# Shaping a minibinder for a DUF2293 domain-containing protein

The target, a DUF2293 domain-containing protein from Alphaproteobacteria: MTAGRDRIAGALDRLARHVPAFERMAILDHAMDSPGLSKASPEAAAWLSMVATIRHLHTDYDGLLADFYDPDAARWAVAPAIDDILAAWGCRRRVSDDQR

The starting binder, 89 residues long: SKMSLEEFKKKLKELKEKVDKAIKNRDEEAAVLDVVEVVDLVEEYDGISVDEKIELAEDLREKWEDTASDLTLLELDQLLERLEKARKR

Backbone model:
């Protein structure tokens, strides 16, 4: 079913205009394959999947978890690296701004 | 099988507590995923009327309006939009 993927892709493109092709595909695959994200709004699915993809592929998050860091602490530790990539991809939203 | 009203209220209470915890921990991903479960439960439950579902969703929206992220609140707003359309049919 491509209609849900197309809606998420549209939300992603509005959110971040310069996502590389590989990561764009990975973000959309993650959103469609995640039971909770596939049921969320396209806007939430795009954002949360993009953040999860950056966190997994482009930070030491998994390494911190393997070293028994608390997951909340690990998310805070890698937030600046995620924000740098978001900026490079043309996204104005930041994970540090969503710490409410 | 069909969920009883008592079972619905119990599950709703459990999910609301999960949303509250995620908001307290400032974990937007968890809060969005947990509120999606709340939305799914309320929308799919067939033991209360559409009007009762709207009132419930509005109460949840108000409860979290000042503490939840915009994306978490969006899930409730979209539920309300779908329920309003269903009521008018």
């Amino acid at each position: 079913m491509t209609a849900g993927r197309d809606r998420i892709a549209g939300a992603l493109d509005r959110l971040a205009r310069h996502v590389p092709a590989f990561e764009r595909m990975a973000i959309l695959d993650h959103a469609m394959d995640s039971p909770g994200l596939s049921k969320a709004s396209p806007e939430a699915a795009a954002w949360l999947s993009m953040v999860a993809t950056i966190r997994h592929l482009h930070t030491d998050y998994d390494g911190l978890l393997a070293d028994f860091y608390d997951p909340d602490a690990a998310r805070w530790a890698v937030a600046p690296a995620i924000d740098d990539i978001l900026a490079a991809w043309g996204c104005r939203r930041r994970v540090s701004d969503d710490q409410r | 099988s069909k969920m009883s009203l008592e079972e619905f209220k119990k599950k709703l209470k459990e999910l609301k507590e999960k949303v509250d915890k995620a908001i307290k921990n400032r974990d937007e991903e968890a809060a969005v995923l947990d509120v999606v479960e709340v939305v799914d439960l309320v929308e799919e439950y067939d033991g209360i009327s559409v009007d009762e579902k709207i009132e419930l969703a509005e109460d949840l929206r108000e409860k979290w309006e000042d503490t939840a992220s915009d994306l978490t609140l969006l899930e409730l707003d979209q539920l309300l939009e779908r329920l309003e359309k269903a009521r008018k049919r």

All structures and outcomes here are computed predictions, not assay results.

The target site has a nonpolar middle, including Leu37, Ala40, Ala44, Trp47 and Leu48. Around it lie polar Ser41, acidic Glu43 and Asp72, and basic Lys39, Arg55, Arg75, Arg93 and Arg100. The binder meets this surface mainly with helices 2 and 4. Each mutant is built on the best design so far and compared with it.

## E28S and E75V

Would this mutant be a stronger or a weaker binder than the starting design?

Prediction: Far weaker, it seems.

Binder Glu28, in helix 2, hydrogen-bonds to target Trp47 and forms a salt bridge with Arg93. Binder Glu75, in helix 4, hydrogen-bonds to the backbone and side chain of target Ser41. Serine lacks the charge and valine's side chain cannot hydrogen-bond, so either could be costly, but the mutant cannot be placed reliably on the target.

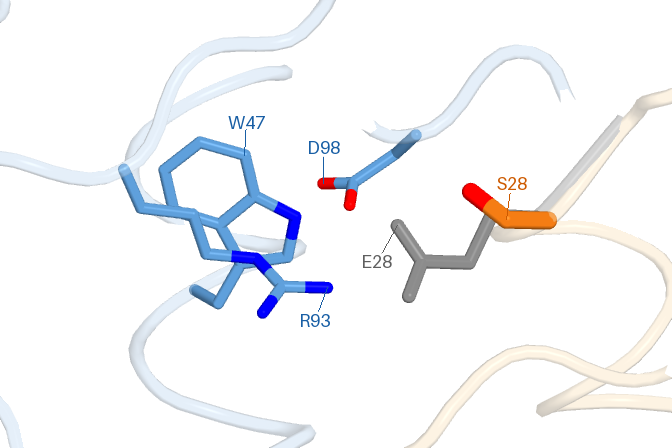
E28S overlaid on the earlier pose, with the old side chain gray, the new one orange, and target Trp47, Arg93 and Asp98 blue. Dashes in these pictures mark polar contacts in a single prediction; the discussion ignores those that don't recur across predictions.

## N25R and D40E

Does this mutant retain, exceed or fall short of the starting design's binding?

Prediction: It exceeds it, and both mutations carry forward.

In binder helix 2, Glu40 keeps the salt bridge that Asp40 makes with target Lys39 and also rests against that lysine, plausibly through its extra methylene. In helix 1, Arg25 grazes target Asp72 and Arg75, as Asn25 does, and now Trp76 too. Binder Ala68 loses its backbone hydrogen bond to target Arg100. Neither mutation can be credited alone.

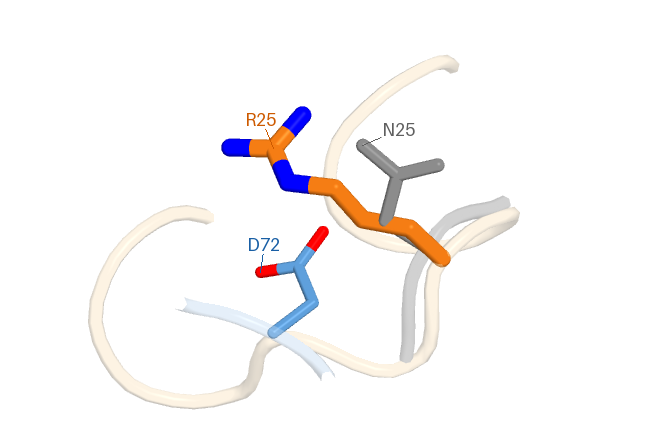
N25R beside target Asp72.

## R89Q

True or false: R89Q would outperform the best design so far?

Prediction: False, the two would roughly tie, so Arg89 stays.

This is the binder's C-terminal residue, and neither arginine nor glutamine holds a contact with the target.

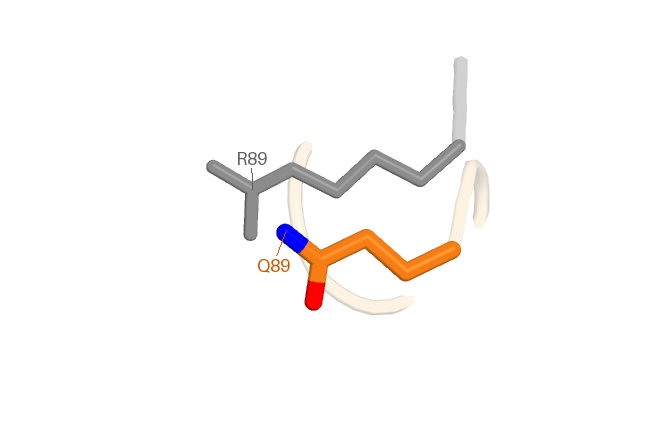
R89Q, with no target residue close enough to draw.

## D27W and E75Q

Does this mutant retain less affinity than the best design so far?

Prediction: Yes, it retains less.

In a binder loop, Trp27 lies against target Arg75 as Asp27 does. Removing the charge may ease repulsion from target Asp72, but also forfeits attraction to the arginine. Binder Gln75 keeps the hydrogen bonds to target Ser41, yet no longer sits snugly against Ala40 and Ser41. Either change could explain the decline.

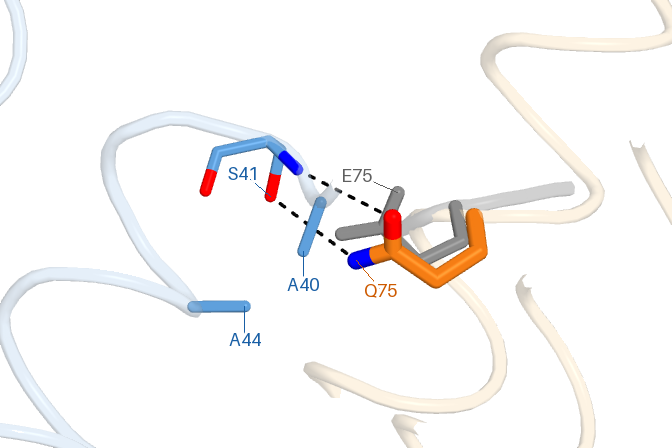
E75Q with target Ala40, Ser41 and Ala44.

## A30P

For binding, do we keep or toss A30P?

Prediction: Toss; binding worsens.

Neither residue makes a lasting target contact. Proline, however, lacks the backbone hydrogen that helices use for bonding, and it may distort binder helix 2 right beside the interface residues Glu28 and Glu29.

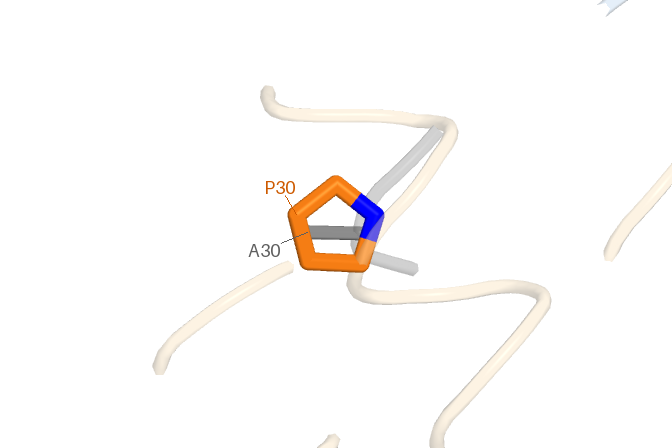
A30P, with no target residue in drawing range.

## K9E

Would we expect K9E to bind less well than the best design so far?

Prediction: No, comparable binding is expected, and Lys9 stays.

The charge reverses in binder helix 1, where neither side chain engages the target.

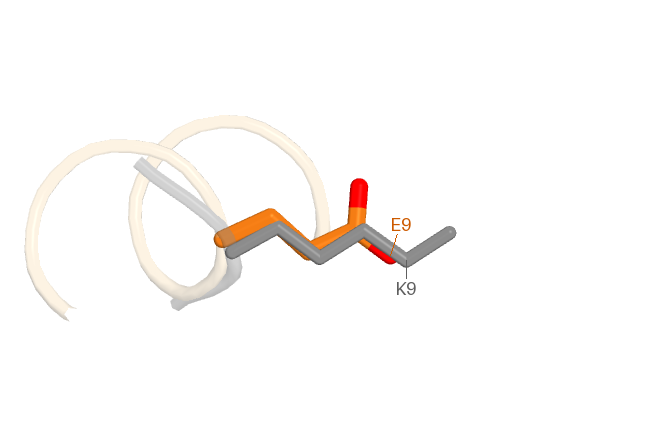
K9E, with no target residue near enough to show.

## Q78N

Would Q78N make a stronger or a weaker candidate?

Prediction: Stronger, it seems, and Asn78 carries forward.

In binder helix 4, Gln78 brushes target Ser41 and Glu43, whereas Asn78 brushes only Ser41. The shorter amide may fit more comfortably beside this target loop, but such faint contacts do not establish why.

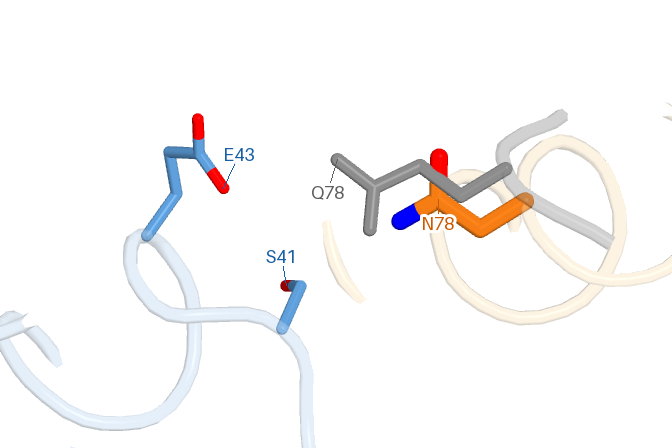
Q78N with target Ser41 and Glu43.

## D70W

Does D70W match, exceed or fall short of the best design so far?

Prediction: Its binding falls far short.

Asp70, in binder helix 4, forms a salt bridge with target Arg93. Tryptophan lies against that arginine but cannot pair with its charge. Binder Leu71 also loses its packing against Arg93, and binder Leu74 against target Ser41, suggesting that the bulky ring unsettles its neighbors.

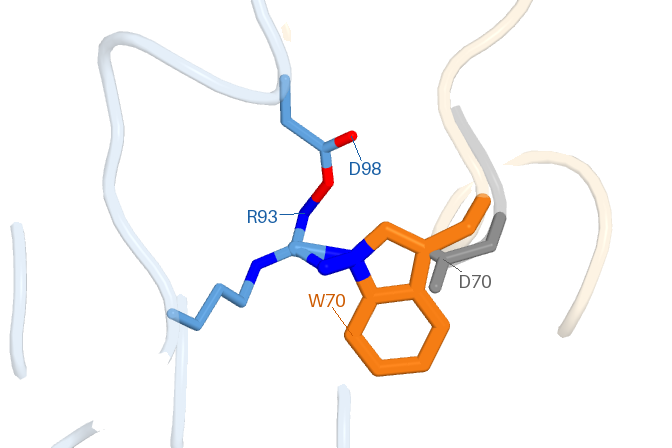
D70W with target Arg93 and Asp98.

## R89Q in the Asn78 background

True or false: with Asn78 present, R89Q would improve binding?

Prediction: False, it is about a tie, and Arg89 remains.

As before, the binder's terminal residue has no stable contact with the target, whether charged or neutral.

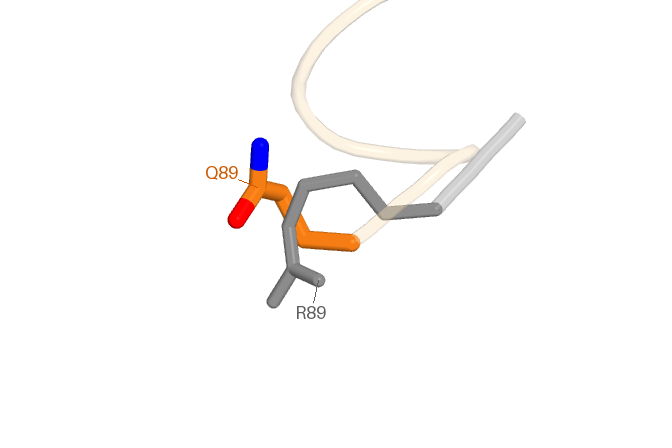
R89Q, with no target residue within drawing distance.

## V36I and E75F

Does this mutant hold less affinity than the best design so far?

Prediction: Yes, far less.

Val36, in binder helix 2, nestles against target Lys39 and Ala40, and binder Glu75 also meets Ala40 while bonding to Ser41. Isoleucine adds bulk, and phenylalanine cannot supply those hydrogen bonds. Crowding and lost bonding are both plausible, but no dependable bound arrangement emerges to check.

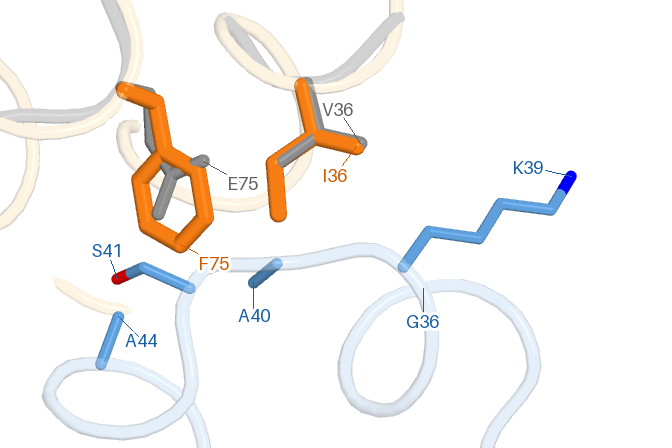
V36I and E75F overlaid on the earlier pose, with target Gly36, Lys39, Ala40, Ser41 and Ala44.

## R26K and E75R

Do we keep or toss this pair?

Prediction: Toss; binding worsens greatly.

Arg26, in a binder loop, leans on target Trp76 and Gln99, and lysine would keep its charge without its flat end group. At binder position 75, arginine puts a positive hydrogen-bond donor where an acceptor meets target Ser41. That looks like a mismatch, although the mutant's placement is uncertain and neither mutation is isolated.

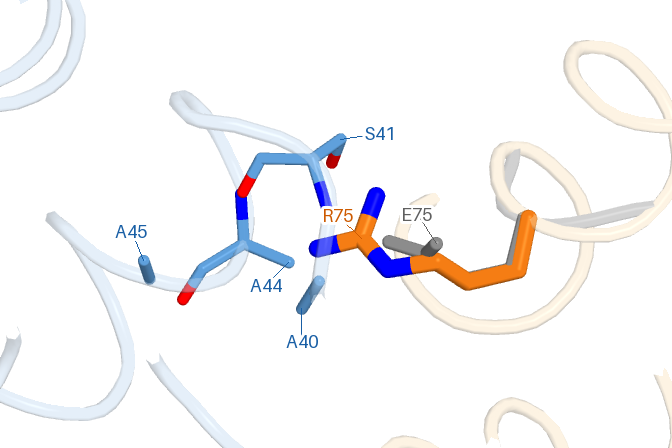
E75R overlaid on the earlier pose, with target Ala40, Ser41, Ala44 and Ala45.

## R25H and D70Y

Would we anticipate this mutant binding less well than the best design so far?

Prediction: Yes, weaker binding is anticipated.

Binder Arg25 sits near the like charge of target Arg75. His25 instead contacts and hydrogen-bonds to target Asp72, while its backbone bonds to Arg75. However, binder Tyr70 only skims target Arg93, giving up the salt bridge, and binder Glu40 loses its packing against target Lys39. The losses seem to outweigh the gains.

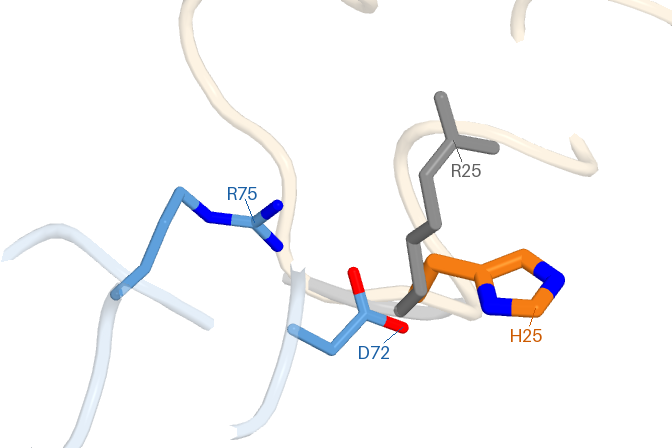
R25H with target Asp72 and Arg75.

## T67E

Would T67E be a stronger or a weaker binder?

Prediction: Neither; it seems equivalent, so Thr67 stays.

This binder loop residue only grazes target Arg100. Glutamate could in principle pair with that arginine, but it forms no lasting contact.

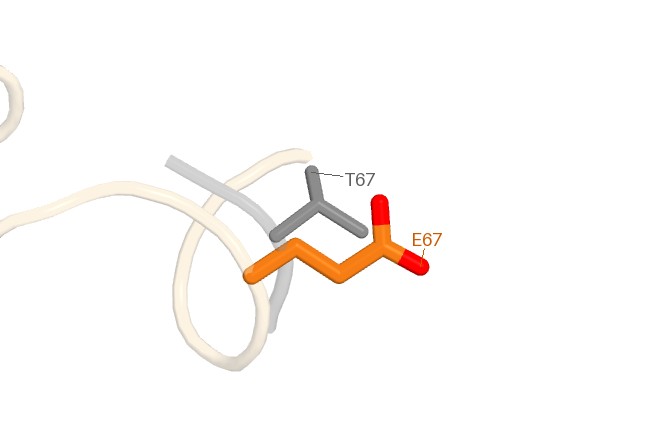
T67E, with no target residue close enough to appear.

## D70E

Does D70E retain, exceed or fall short of the binding of the best design so far?

Prediction: It falls short.

The charge is unchanged, yet binder Glu70 loses the salt bridge to target Arg93, and binder Leu74 loses its packing against target Ser41. Together with the tryptophan and tyrosine mutants, this suggests that the position needs aspartate's short reach as well as its charge.

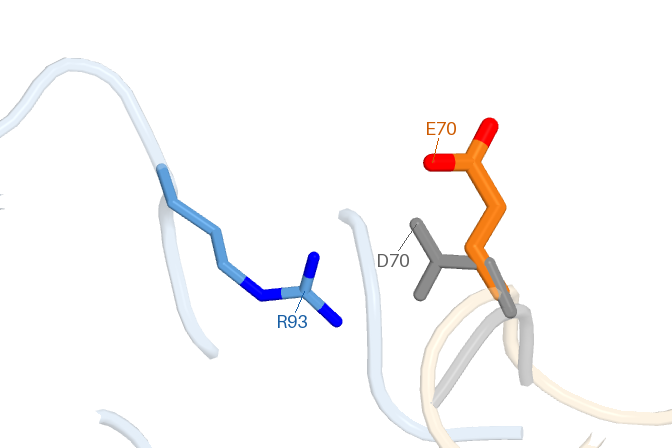
D70E with target Arg93.

## E29I and E40Q

True or false: this mutant would outperform the best design so far?

Prediction: False, it would underperform by a wide margin.

Both mutations remove acids from binder helix 2. Ile29 still rests on target Leu48 but loses the salt bridge to Arg55, while Gln40 trades its bridge and packing with target Lys39 for a glancing touch. Binder Asp27 also loses a salt bridge to target Arg75, and binder Glu28 its hydrogen bond to target Trp47.

New backbone bonds from binder Arg25 and Arg26 to target Arg75, and new packing of binder Leu71 against target Leu48, apparently cannot compensate.

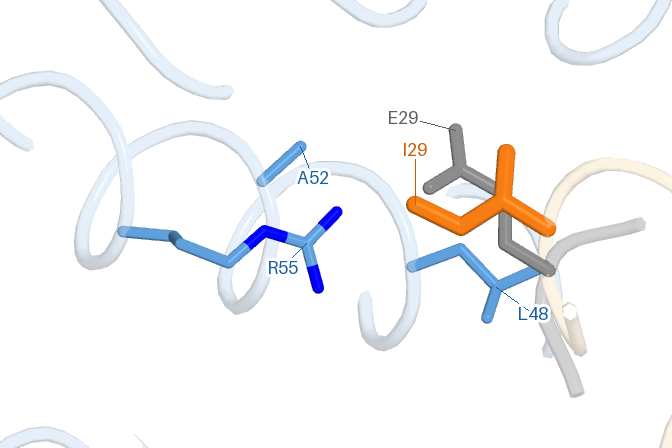
E29I with target Leu48, Ala52 and Arg55.

## T72V and L80I

Does this mutant retain less affinity than the best design so far?

Prediction: No, it holds more, and both mutations carry forward.

Both sit in binder helix 4, without steady target contact before or after. Nearby, binder Leu71 stops packing against target Glu43, so the contacts do not explain the gain. Replacing threonine's hydroxyl with a methyl, or moving leucine's branch, might adjust the binder's own packing.

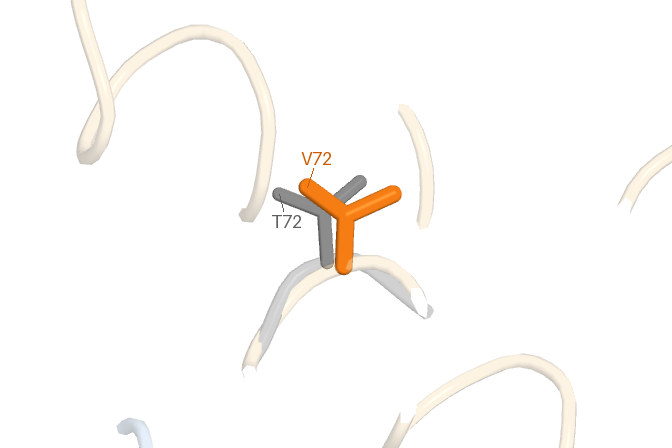
T72V, with no target residue in drawing range.

## K85E and A86V

For binding, is this pair one to keep or toss?

Prediction: Either, since binding is essentially unaffected. The pair is not carried forward.

The charge reversal and the larger nonpolar side chain lie late in binder helix 4, where neither old nor new residues engage the target. Binder Arg26 gains contact with target Gln99, to no evident benefit.

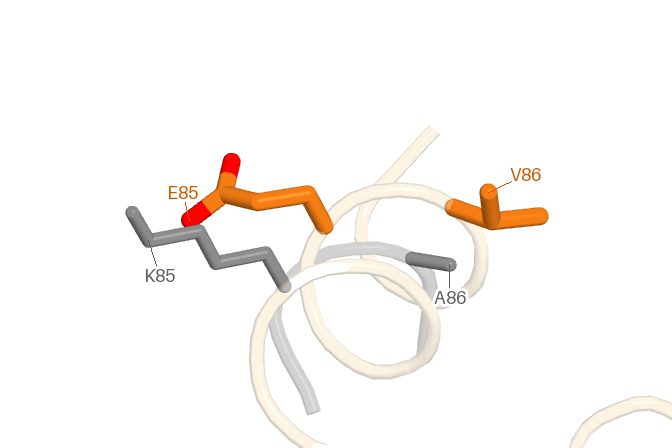
K85E and A86V, with no target residue near enough to show.

## K9E and E55K

Would we expect this mutant to bind less well than the best design so far?

Prediction: No, comparable binding is expected, and neither mutation is adopted.

These opposite reversals, in binder helices 1 and 3, preserve the net charge, and neither position holds a target contact before or after.

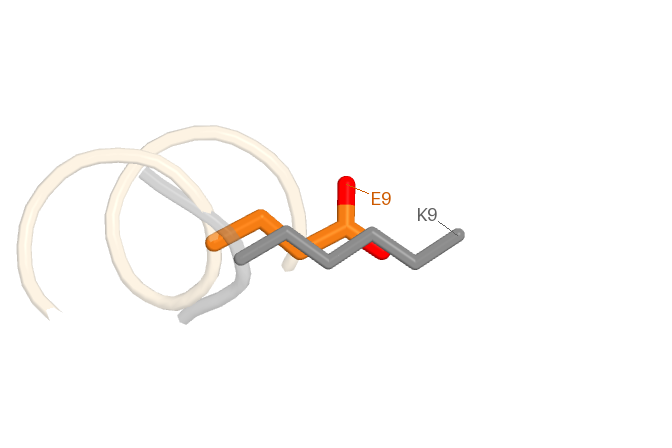
K9E, with no target residue close enough to draw.

## Y45F

Would Y45F make a stronger or a weaker candidate?

Prediction: Neither; it seems equivalent, and Tyr45 stays.

The mutation removes a hydroxyl from a binder loop, where neither ring engages the target. Binder Arg26 again settles against target Gln99 without apparent advantage.

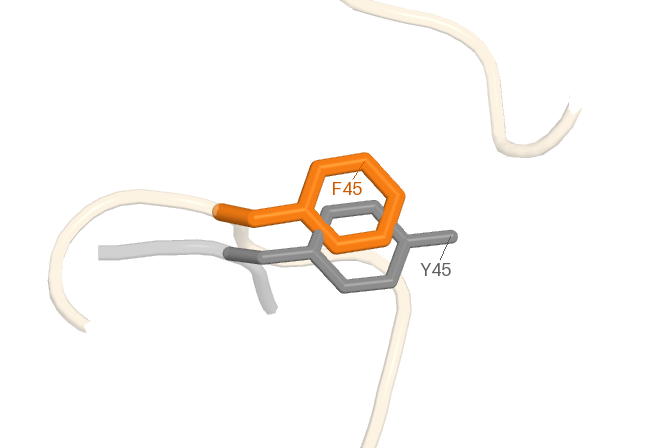
Y45F, with no target residue within drawing distance.

## The resulting design

The best design overall carries N25R, D40E, T72V, Q78N and L80I. It is predicted to bind far better than the start, with a confidently modelled interface.

Its sequence: SKMSLEEFKKKLKELKEKVDKAIKRRDEEAAVLDVVEVVELVEEYDGISVDEKIELAEDLREKWEDTASDLVLLELDNLIERLEKARKR

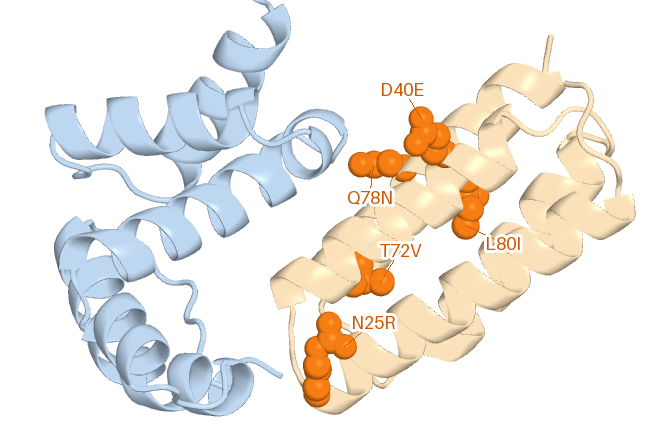
The whole final complex, with the target pale blue, the binder pale orange and side chains that differ from the start as orange spheres.

## What does this target want from a binder?

The predictions favor aliphatic side chains in the middle of the interface. From binder helix 2, Val32 covers target Leu48, Leu33 covers Gly36 and Leu37, and Val36 covers Lys39 and Ala40. From helix 4, Leu71 meets target Ala44, Trp47 and Arg93, and Leu74 meets Glu43.

Around them, the predictions favor binder acids facing the target's bases: Asp27 with Arg75, Glu28 and Asp70 with Arg93, Glu29 with Arg55, and Glu40 with Lys39. Length appears to matter, since glutamate belongs to a favorable pair of mutations at position 40 but does worse than aspartate at 70.

At target Ser41, they favor hydrogen-bonding partners: binder Glu75, and Asn78, which also bonds to that serine in the final model. Every mutant replacing Glu75 fares worse, although each carries a second mutation. Binder Arg25 and Arg26 hold target Arg75 through their backbones, while Val72 and Ile80 are favored as a pair for reasons the contacts leave open.

The predictions argue against neutralizing the interface acids, putting aromatic rings at binder position 70, or placing proline at 30. The changes tried at binder positions 9, 45, 55, 67, 85, 86 and 89 make little difference to predicted binding.